The surface this nanobody covers combines a helix bearing exposed phenylalanines, a strand with backbone free for hydrogen bonding, and a scattering of charged side chains. It belongs to a bacterial nucleotidyltransferase family protein.

Target sequence: MKLTREYVLEQLEQHAEELRAFGVTRIGLFGSVARGEASEDSDLDFVIELKEYTSDAFFDTAFFLEDLFGCKVDIGTIRSIRPELKDQILSEAVYAETI

Starting nanobody: DVQLVESGGGLVQAGGSLRLSCAASGFTFSSSAMYWGRQAPGKGREWVSGIDPGDGSTAYASSVKGRFTISRDNAKNTLYLQMNNLKPEDTALYYCVKRDDSSWLDRPFGFNFGYWGQGTQVTVSS

Residues are numbered sequentially along each chain, not by an antibody scheme. Most contacts come from the nanobody's CDR3 loop, where every swap sits unless noted. Nothing here has been measured: structures and binding outcomes are all predictions. Each mutant is built on the running best, initially the starting design, and its swaps carry forward only if it does better.

We begin with Leu105His, replacing a leucine that rests against the target's Ile75 and Ser80. There is reason to expect that this makes binding much weaker. The mutant cannot be placed reliably on the target, so lost hydrophobic packing is only a guess at the cause.

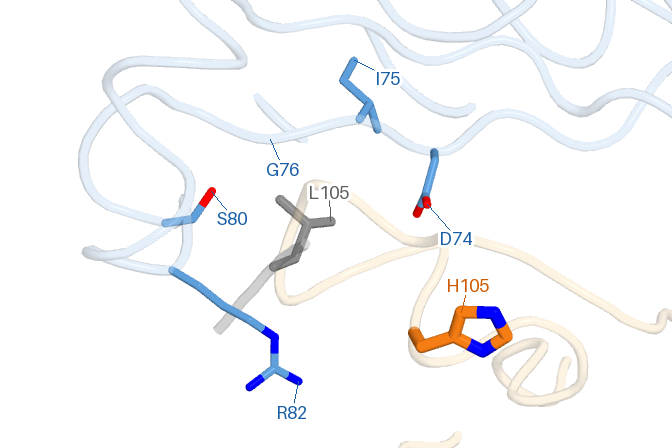
Leu105His laid onto the earlier pose, with the old side chain gray, the new one orange, and target residues including Ile75 and Ser80 blue. Dashes in these pictures mark polar contacts in a single prediction; the text goes by what most predictions agree on, which may be fewer bonds.

Trp104Phe changes a ring that nestles among the target's Phe30, Ile75, Ile81 and Ile89 and hydrogen-bonds to Asp45 and Asp74. The swap presumably makes the binder inferior to the running best. No dependable pose emerges, but phenylalanine is smaller and lacks the ring NH, so both packing and hydrogen bonding may suffer.

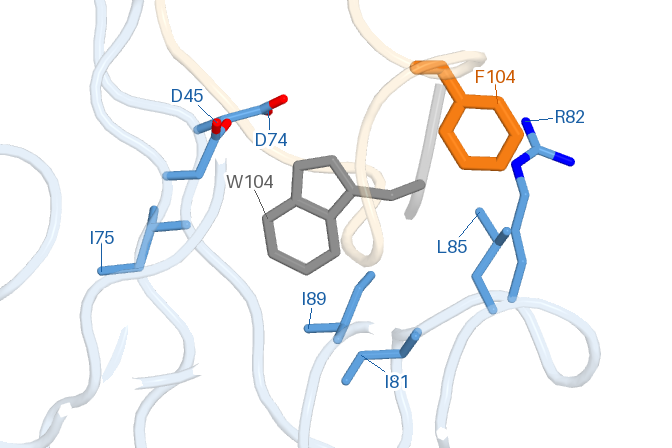
Trp104Phe laid onto the earlier pose, near target Asp45, Asp74 and Ile81.

Tyr35Lys, in CDR1, comes with Leu105Ile and Phe113Leu. On the target, the tyrosine touches Phe59, the leucine Ile75 and Ser80, and the phenylalanine Ala62, Phe63 and Glu66. According to the prediction, this mutant binds far worse than the running best. Its placement is uncertain, and no single swap can be blamed.

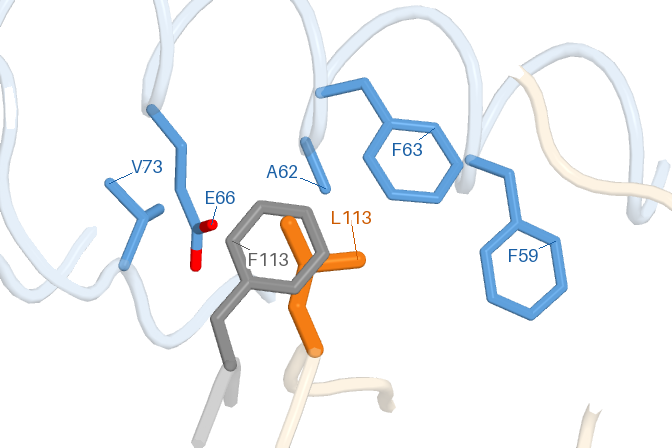
Phe113Leu beside target Ala62, Phe63 and Glu66.

Asn112Met alters a residue lying against the target's Asp74. We can expect binding to be about as strong as before. Methionine keeps that contact and reaches the target's Lys72, but a neutral chain probably offers these charged neighbors little.

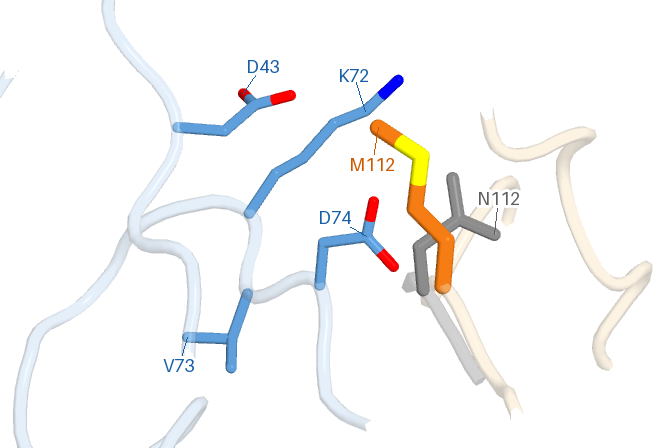
Asn112Met with target Asp43, Lys72 and Asp74.

Asn112Arg replaces the same asparagine beside the target's Asp74. In terms of binding, it presumably makes the nanobody superior to the running best, and it is kept. Arginine still touches Asp74 and adds a salt bridge to the target's Asp43, which seems to outweigh repulsion from nearby Lys72.

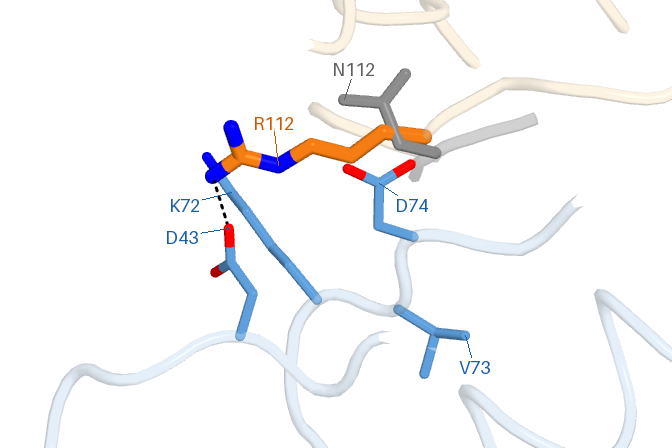
Asn112Arg with target Asp43, Lys72 and Asp74.

Leu105His returns on this new background, where the leucine meets the target's Gly76 and Ser80. The prediction has it binding worse than the running best. The nanobody shifts, histidine only grazes the target's Arg82, and the binder's Trp104 leaves target Phe30. The leucine may have been holding the loop in place.

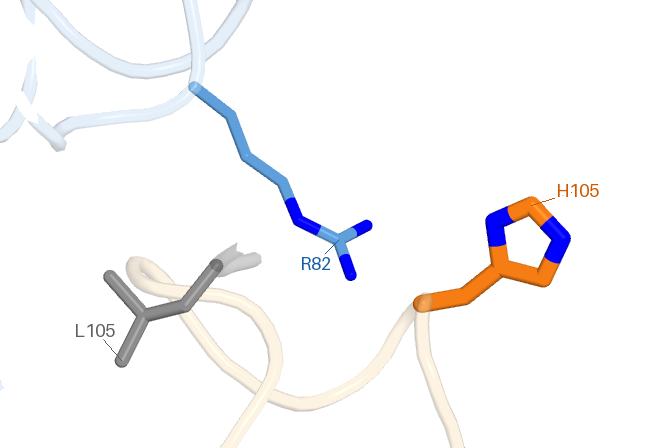
Leu105His near target Arg82, with the old binder laid onto the new pose.

Gly110Asn adds a side chain where glycine skims the target's Phe58, Ile75, Gly76 and Ser80. There is reason to expect weaker binding. Asparagine makes the same faint contacts, while the binder's Arg45 loses its salt bridge to target Asp67. The local contacts don't explain the result.

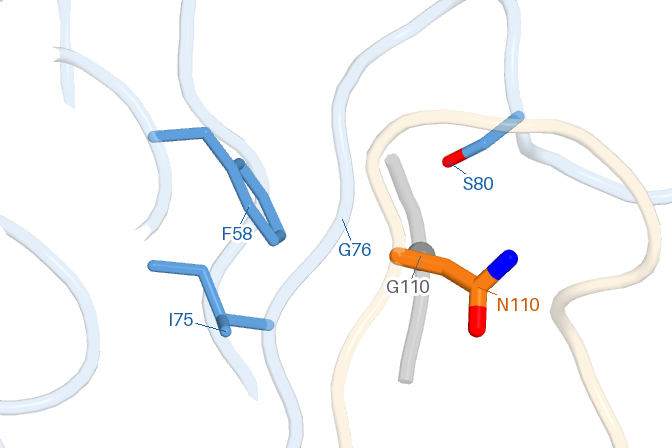
Gly110Asn among target Phe58, Ile75, Gly76 and Ser80.

Phe111Leu trims a residue that leans on the target's Phe58 and Phe59 and pairs backbones with Ile75. It presumably yields a better binder, and becomes part of the running best. Leucine preserves those contacts, and the binder's Phe109 now reaches target Ser55. Perhaps the smaller side chain fits more comfortably.

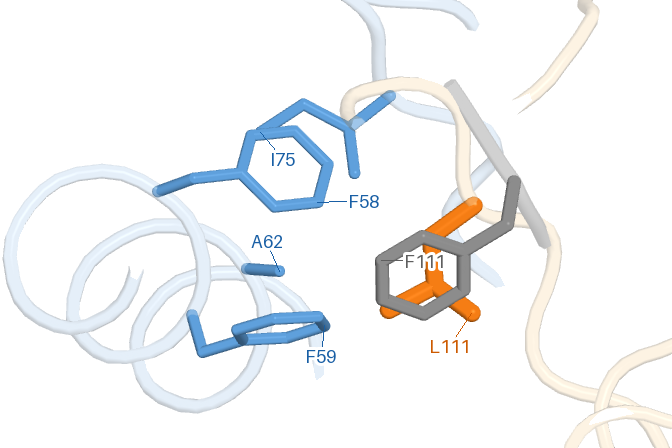
Phe111Leu against target Phe58, Phe59 and Ile75.

Gly110Ala, Arg112Gln and Gly114Leu arrive together. The arginine bridges to the target's Asp43, while the glycines brush the target near Phe58 and Lys72, respectively. According to the prediction, the mutant binds far worse than the running best. With no trustworthy pose, lost charge and lost loop flexibility both remain plausible causes.

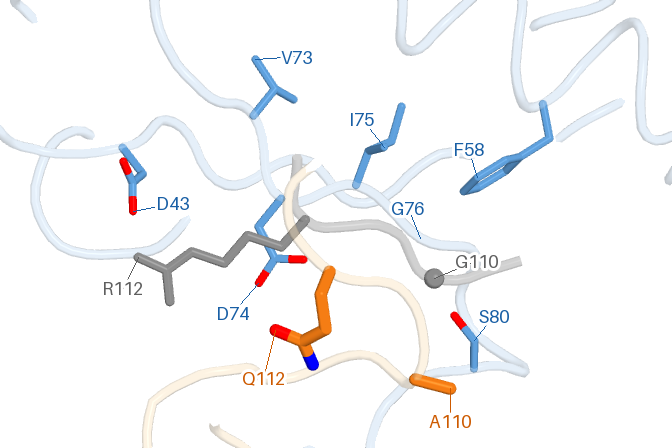
Arg112Gln and Gly110Ala near target Asp43, Phe58 and Asp74.

Leu105His is tried again, with the leucine now touching the target's Asp74, Ile75, Gly76 and Ser80. Binding is expected to be much weaker. Histidine finds no lasting partner, and the binder's Phe109 takes over from Trp104 against target Phe30, suggesting that the loop has slipped.

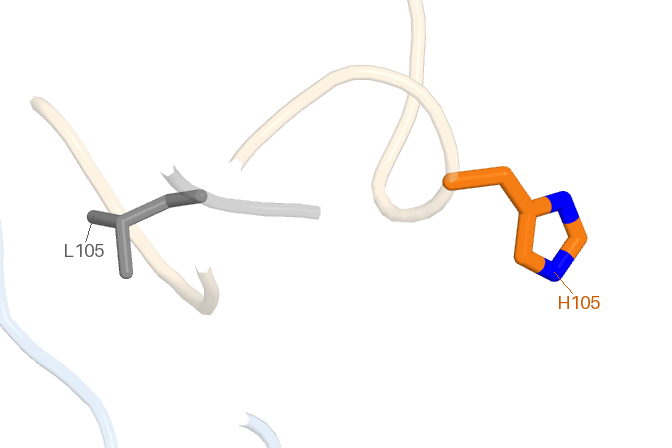
Leu105His, with the old binder laid onto the new pose and no target residue close enough to draw.

Phe113Leu, alone this time, removes a ring lying on the target's Ala62, Phe63 and Glu66. It presumably leaves the binder inferior to the running best. Leucine holds on to Phe63 and Glu66 but misses Ala62, so it probably covers too little of the helix.

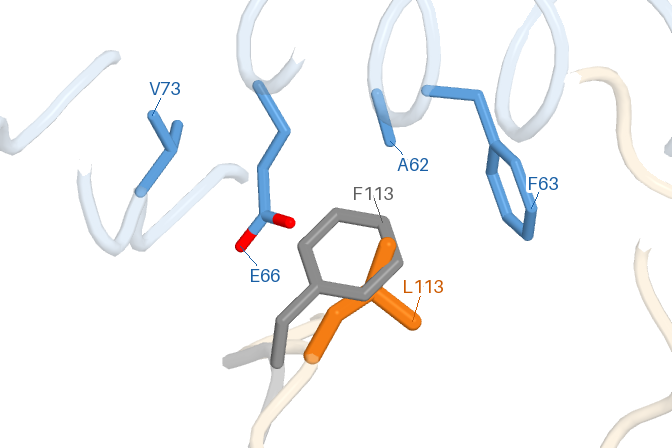
Phe113Leu beside target Ala62, Phe63 and Glu66.

Asp106Tyr, Leu111Ser and Phe113Asn replace a salt-bridge partner of the target's Arg82 and the hydrophobic residues covering its Phe58, Phe59 and Phe63. The mutant is predicted to bind far worse than the running best. Tyrosine lies against Arg82, serine hardly reaches the target, and asparagine hydrogen-bonds to target Glu66. Uncovering the aromatic patch is a likely cost, though the swaps cannot be separated.

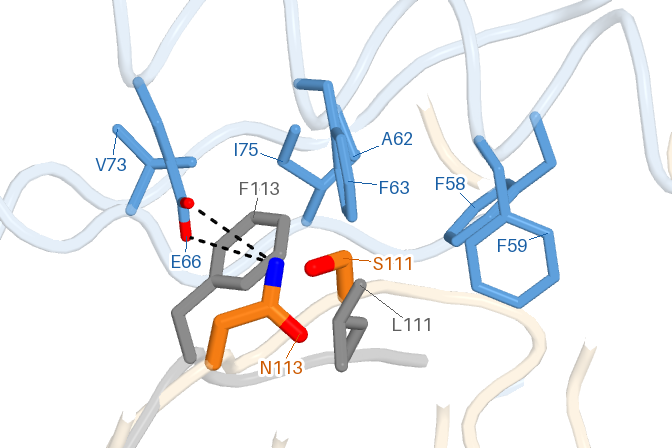
Leu111Ser and Phe113Asn facing target Phe58, Phe59, Phe63 and Glu66.

Next come Trp104Phe, Pro108Phe and Phe109Leu. The tryptophan occupies the target's Phe30, Ile81 and Ile89 pocket, the proline grazes Phe58, and the phenylalanine spreads over Tyr53, Thr54, Ser55, Phe58 and Thr77. There is reason to expect much weaker binding. The binder's Phe104 loses steady contact, Leu109 takes the pocket, and Phe108 meets target Arg82 and Leu85. Together, the swaps apparently rearrange the loop.

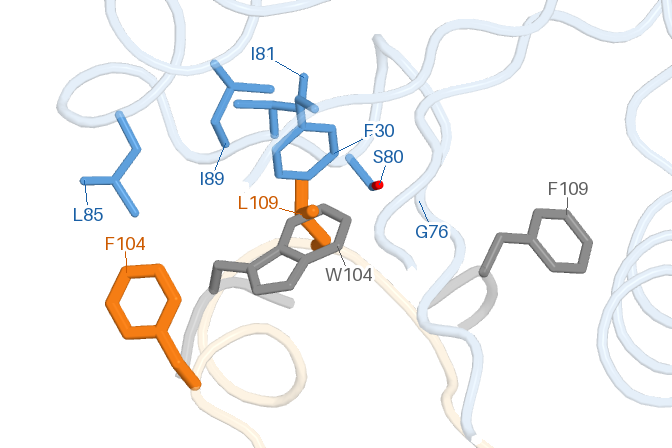
Phe109Leu and Trp104Phe near target Phe30, Ile81 and Ile89, with the old binder laid onto the new pose.

Asp100Tyr replaces an aspartate that forms a salt bridge with the target's Lys72. As a binder, the mutant is presumably far inferior to the running best. Tyrosine makes no stable contact, and the binder's Phe109 lets go of target Thr54 and Ser55. The charge pair probably helps anchor the loop.

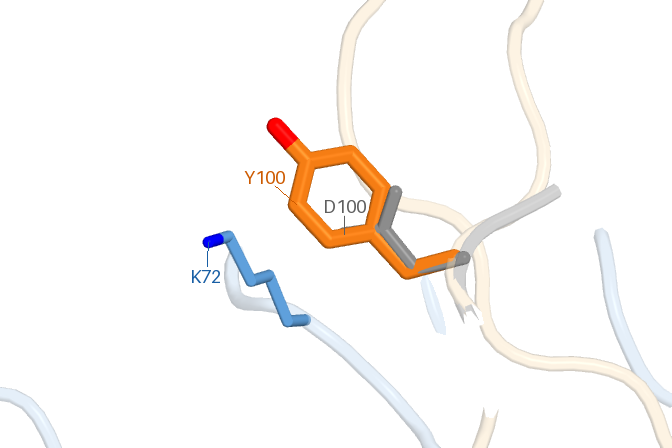
Asp100Tyr near target Lys72.

Arg112Lys exchanges the residue that pairs with the target's Asp43 and touches Asp74. According to the prediction, it binds about as well as the running best, so arginine stays. Lysine makes both contacts too, suggesting that positive charge matters more than exact shape.

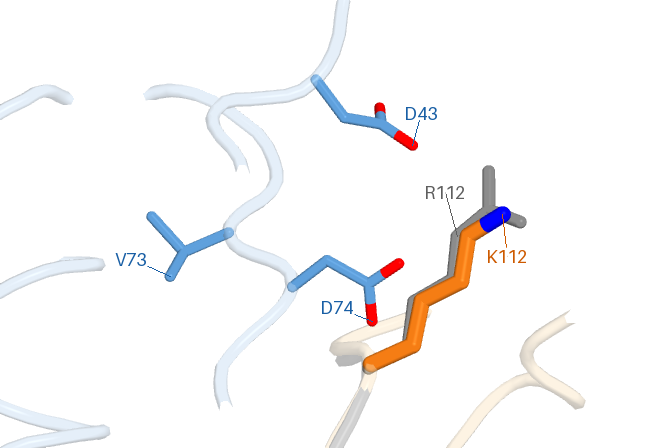
Arg112Lys with target Asp43, Val73 and Asp74.

Arg99Lys, Leu105His and Asp106Ser are combined next. The arginine has no steady target contact, the leucine lies along target Asp74 to Gly76 and Ser80, and the aspartate pairs with target Arg82. We can expect stronger binding, and all three swaps carry forward.

Histidine now hydrogen-bonds to the target's Asp74 and the backbone of Ile75. Serine gives up the salt bridge but keeps a backbone bond to target Ser80, and lysine stays unengaged. The binder's Trp104 gains a hydrogen bond to target Asp45 and packing against Phe46 and Ile75. Since histidine alone fared far worse on this same background, one or both companion swaps probably let the loop accommodate it.

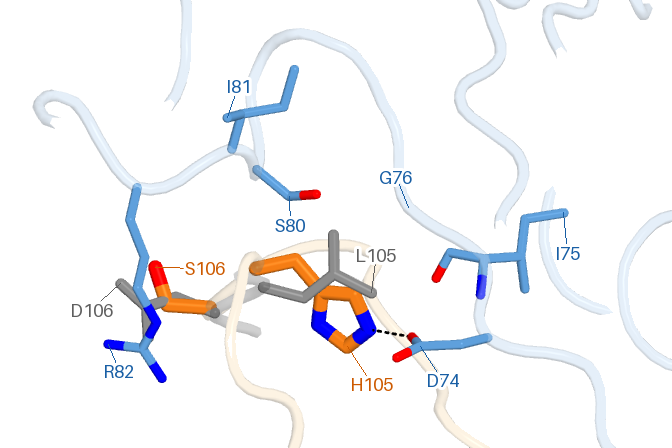
Leu105His and Asp106Ser near target Asp74, Ile75, Ser80 and Arg82.

Ser103Val, Phe109Arg and Arg112Asp change residues that respectively engage the target's Arg82, the patch around Tyr53 and Thr77, and Asp43. They presumably make the binder far inferior to the running best. No reliable pose is found. An acid facing Asp43 and a charge replacing a well-packed ring could each contribute.

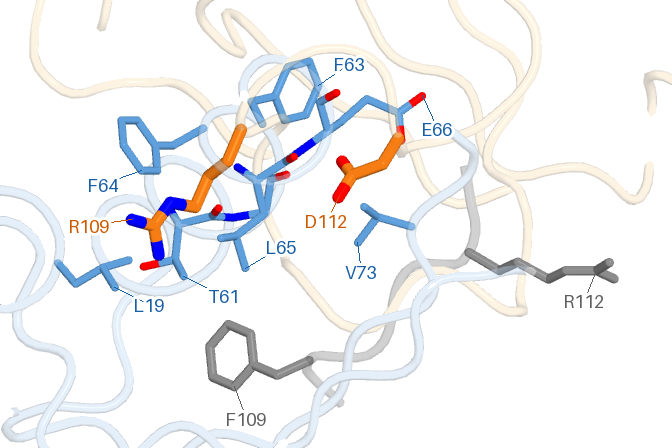
Phe109Arg and Arg112Asp laid onto the earlier pose, with target Ala62, Phe63, Glu66 and Val73.

Arg112Ser shortens the side chain that bridges to the target's Asp43 and lies against Lys72 and Asp74. The prediction puts its binding far below that of the running best. Serine retains only the Asp74 contact, again pointing to the value of the salt bridge.

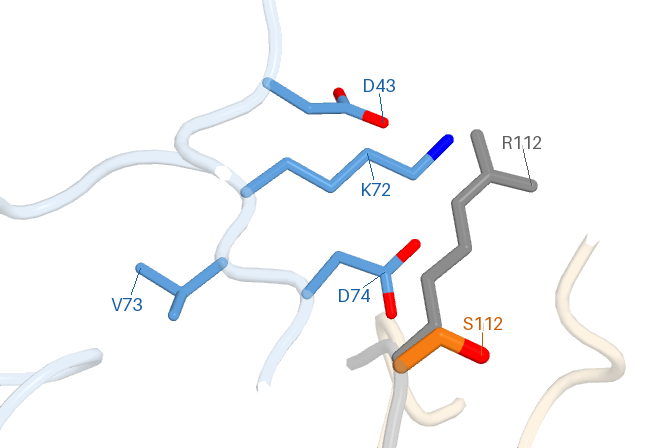
Arg112Ser with target Asp43, Lys72 and Asp74.

Leu111Phe restores the original residue where leucine touches the target's Phe58 and Phe59 and bonds to the Ile75 backbone. There is reason to expect much weaker binding. Phenylalanine has the same partners, so contacts don't explain the drop, although it agrees with the earlier preference for leucine.

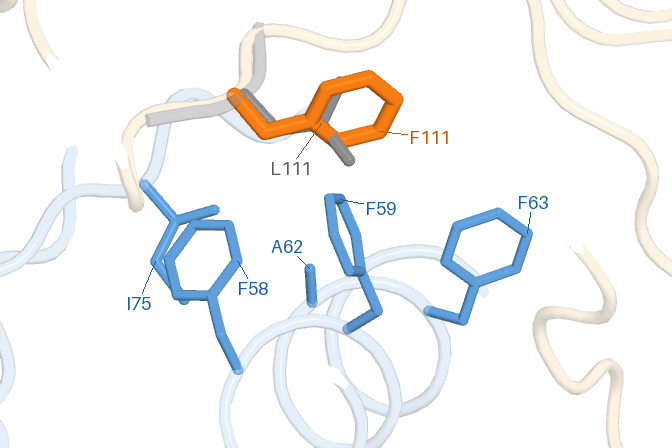
Leu111Phe against target Phe58, Phe59 and Ile75.

The best design overall carries Arg99Lys, Leu105His, Asp106Ser, Phe111Leu and Asn112Arg. It is predicted to bind far better than the starting nanobody, with a confidently modelled interface.

Final sequence: DVQLVESGGGLVQAGGSLRLSCAASGFTFSSSAMYWGRQAPGKGREWVSGIDPGDGSTAYASSVKGRFTISRDNAKNTLYLQMNNLKPEDTALYYCVKKDDSSWHSRPFGLRFGYWGQGTQVTVSS

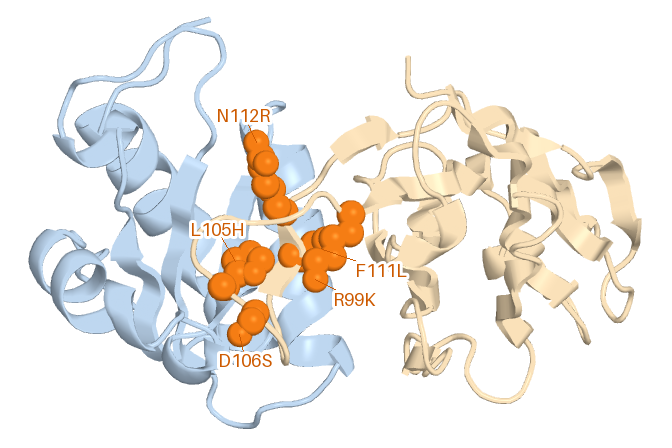
The final complex, with the target pale blue, the binder pale orange, and side chains that differ from the start as orange spheres.

For this target, the predictions favor a CDR3 with well-fitted hydrophobic anchors: tryptophan at 104 for the target's Phe30, Ile81 and Ile89 pocket, leucine at 111 against Phe58 and Phe59, and phenylalanine at 113 over Ala62 and Phe63. The binder's Phe109 also packs broadly, though it is never swapped alone. Its Tyr35, Arg45, Trp47, Ser62 and Trp116 add contacts along the target's helix.

The predictions also favor matched charges, with aspartate at 100 facing the target's Lys72 and arginine or lysine at 112 facing its Asp43. Histidine at 105 can hydrogen-bond to the target's strand, but is favored only in the company of Lys99 and Ser106. They argue against introducing that histidine alone, shrinking the rings at 104 or 113, returning to phenylalanine at 111, replacing Gly110 with asparagine, or removing the charge at 100 or 112.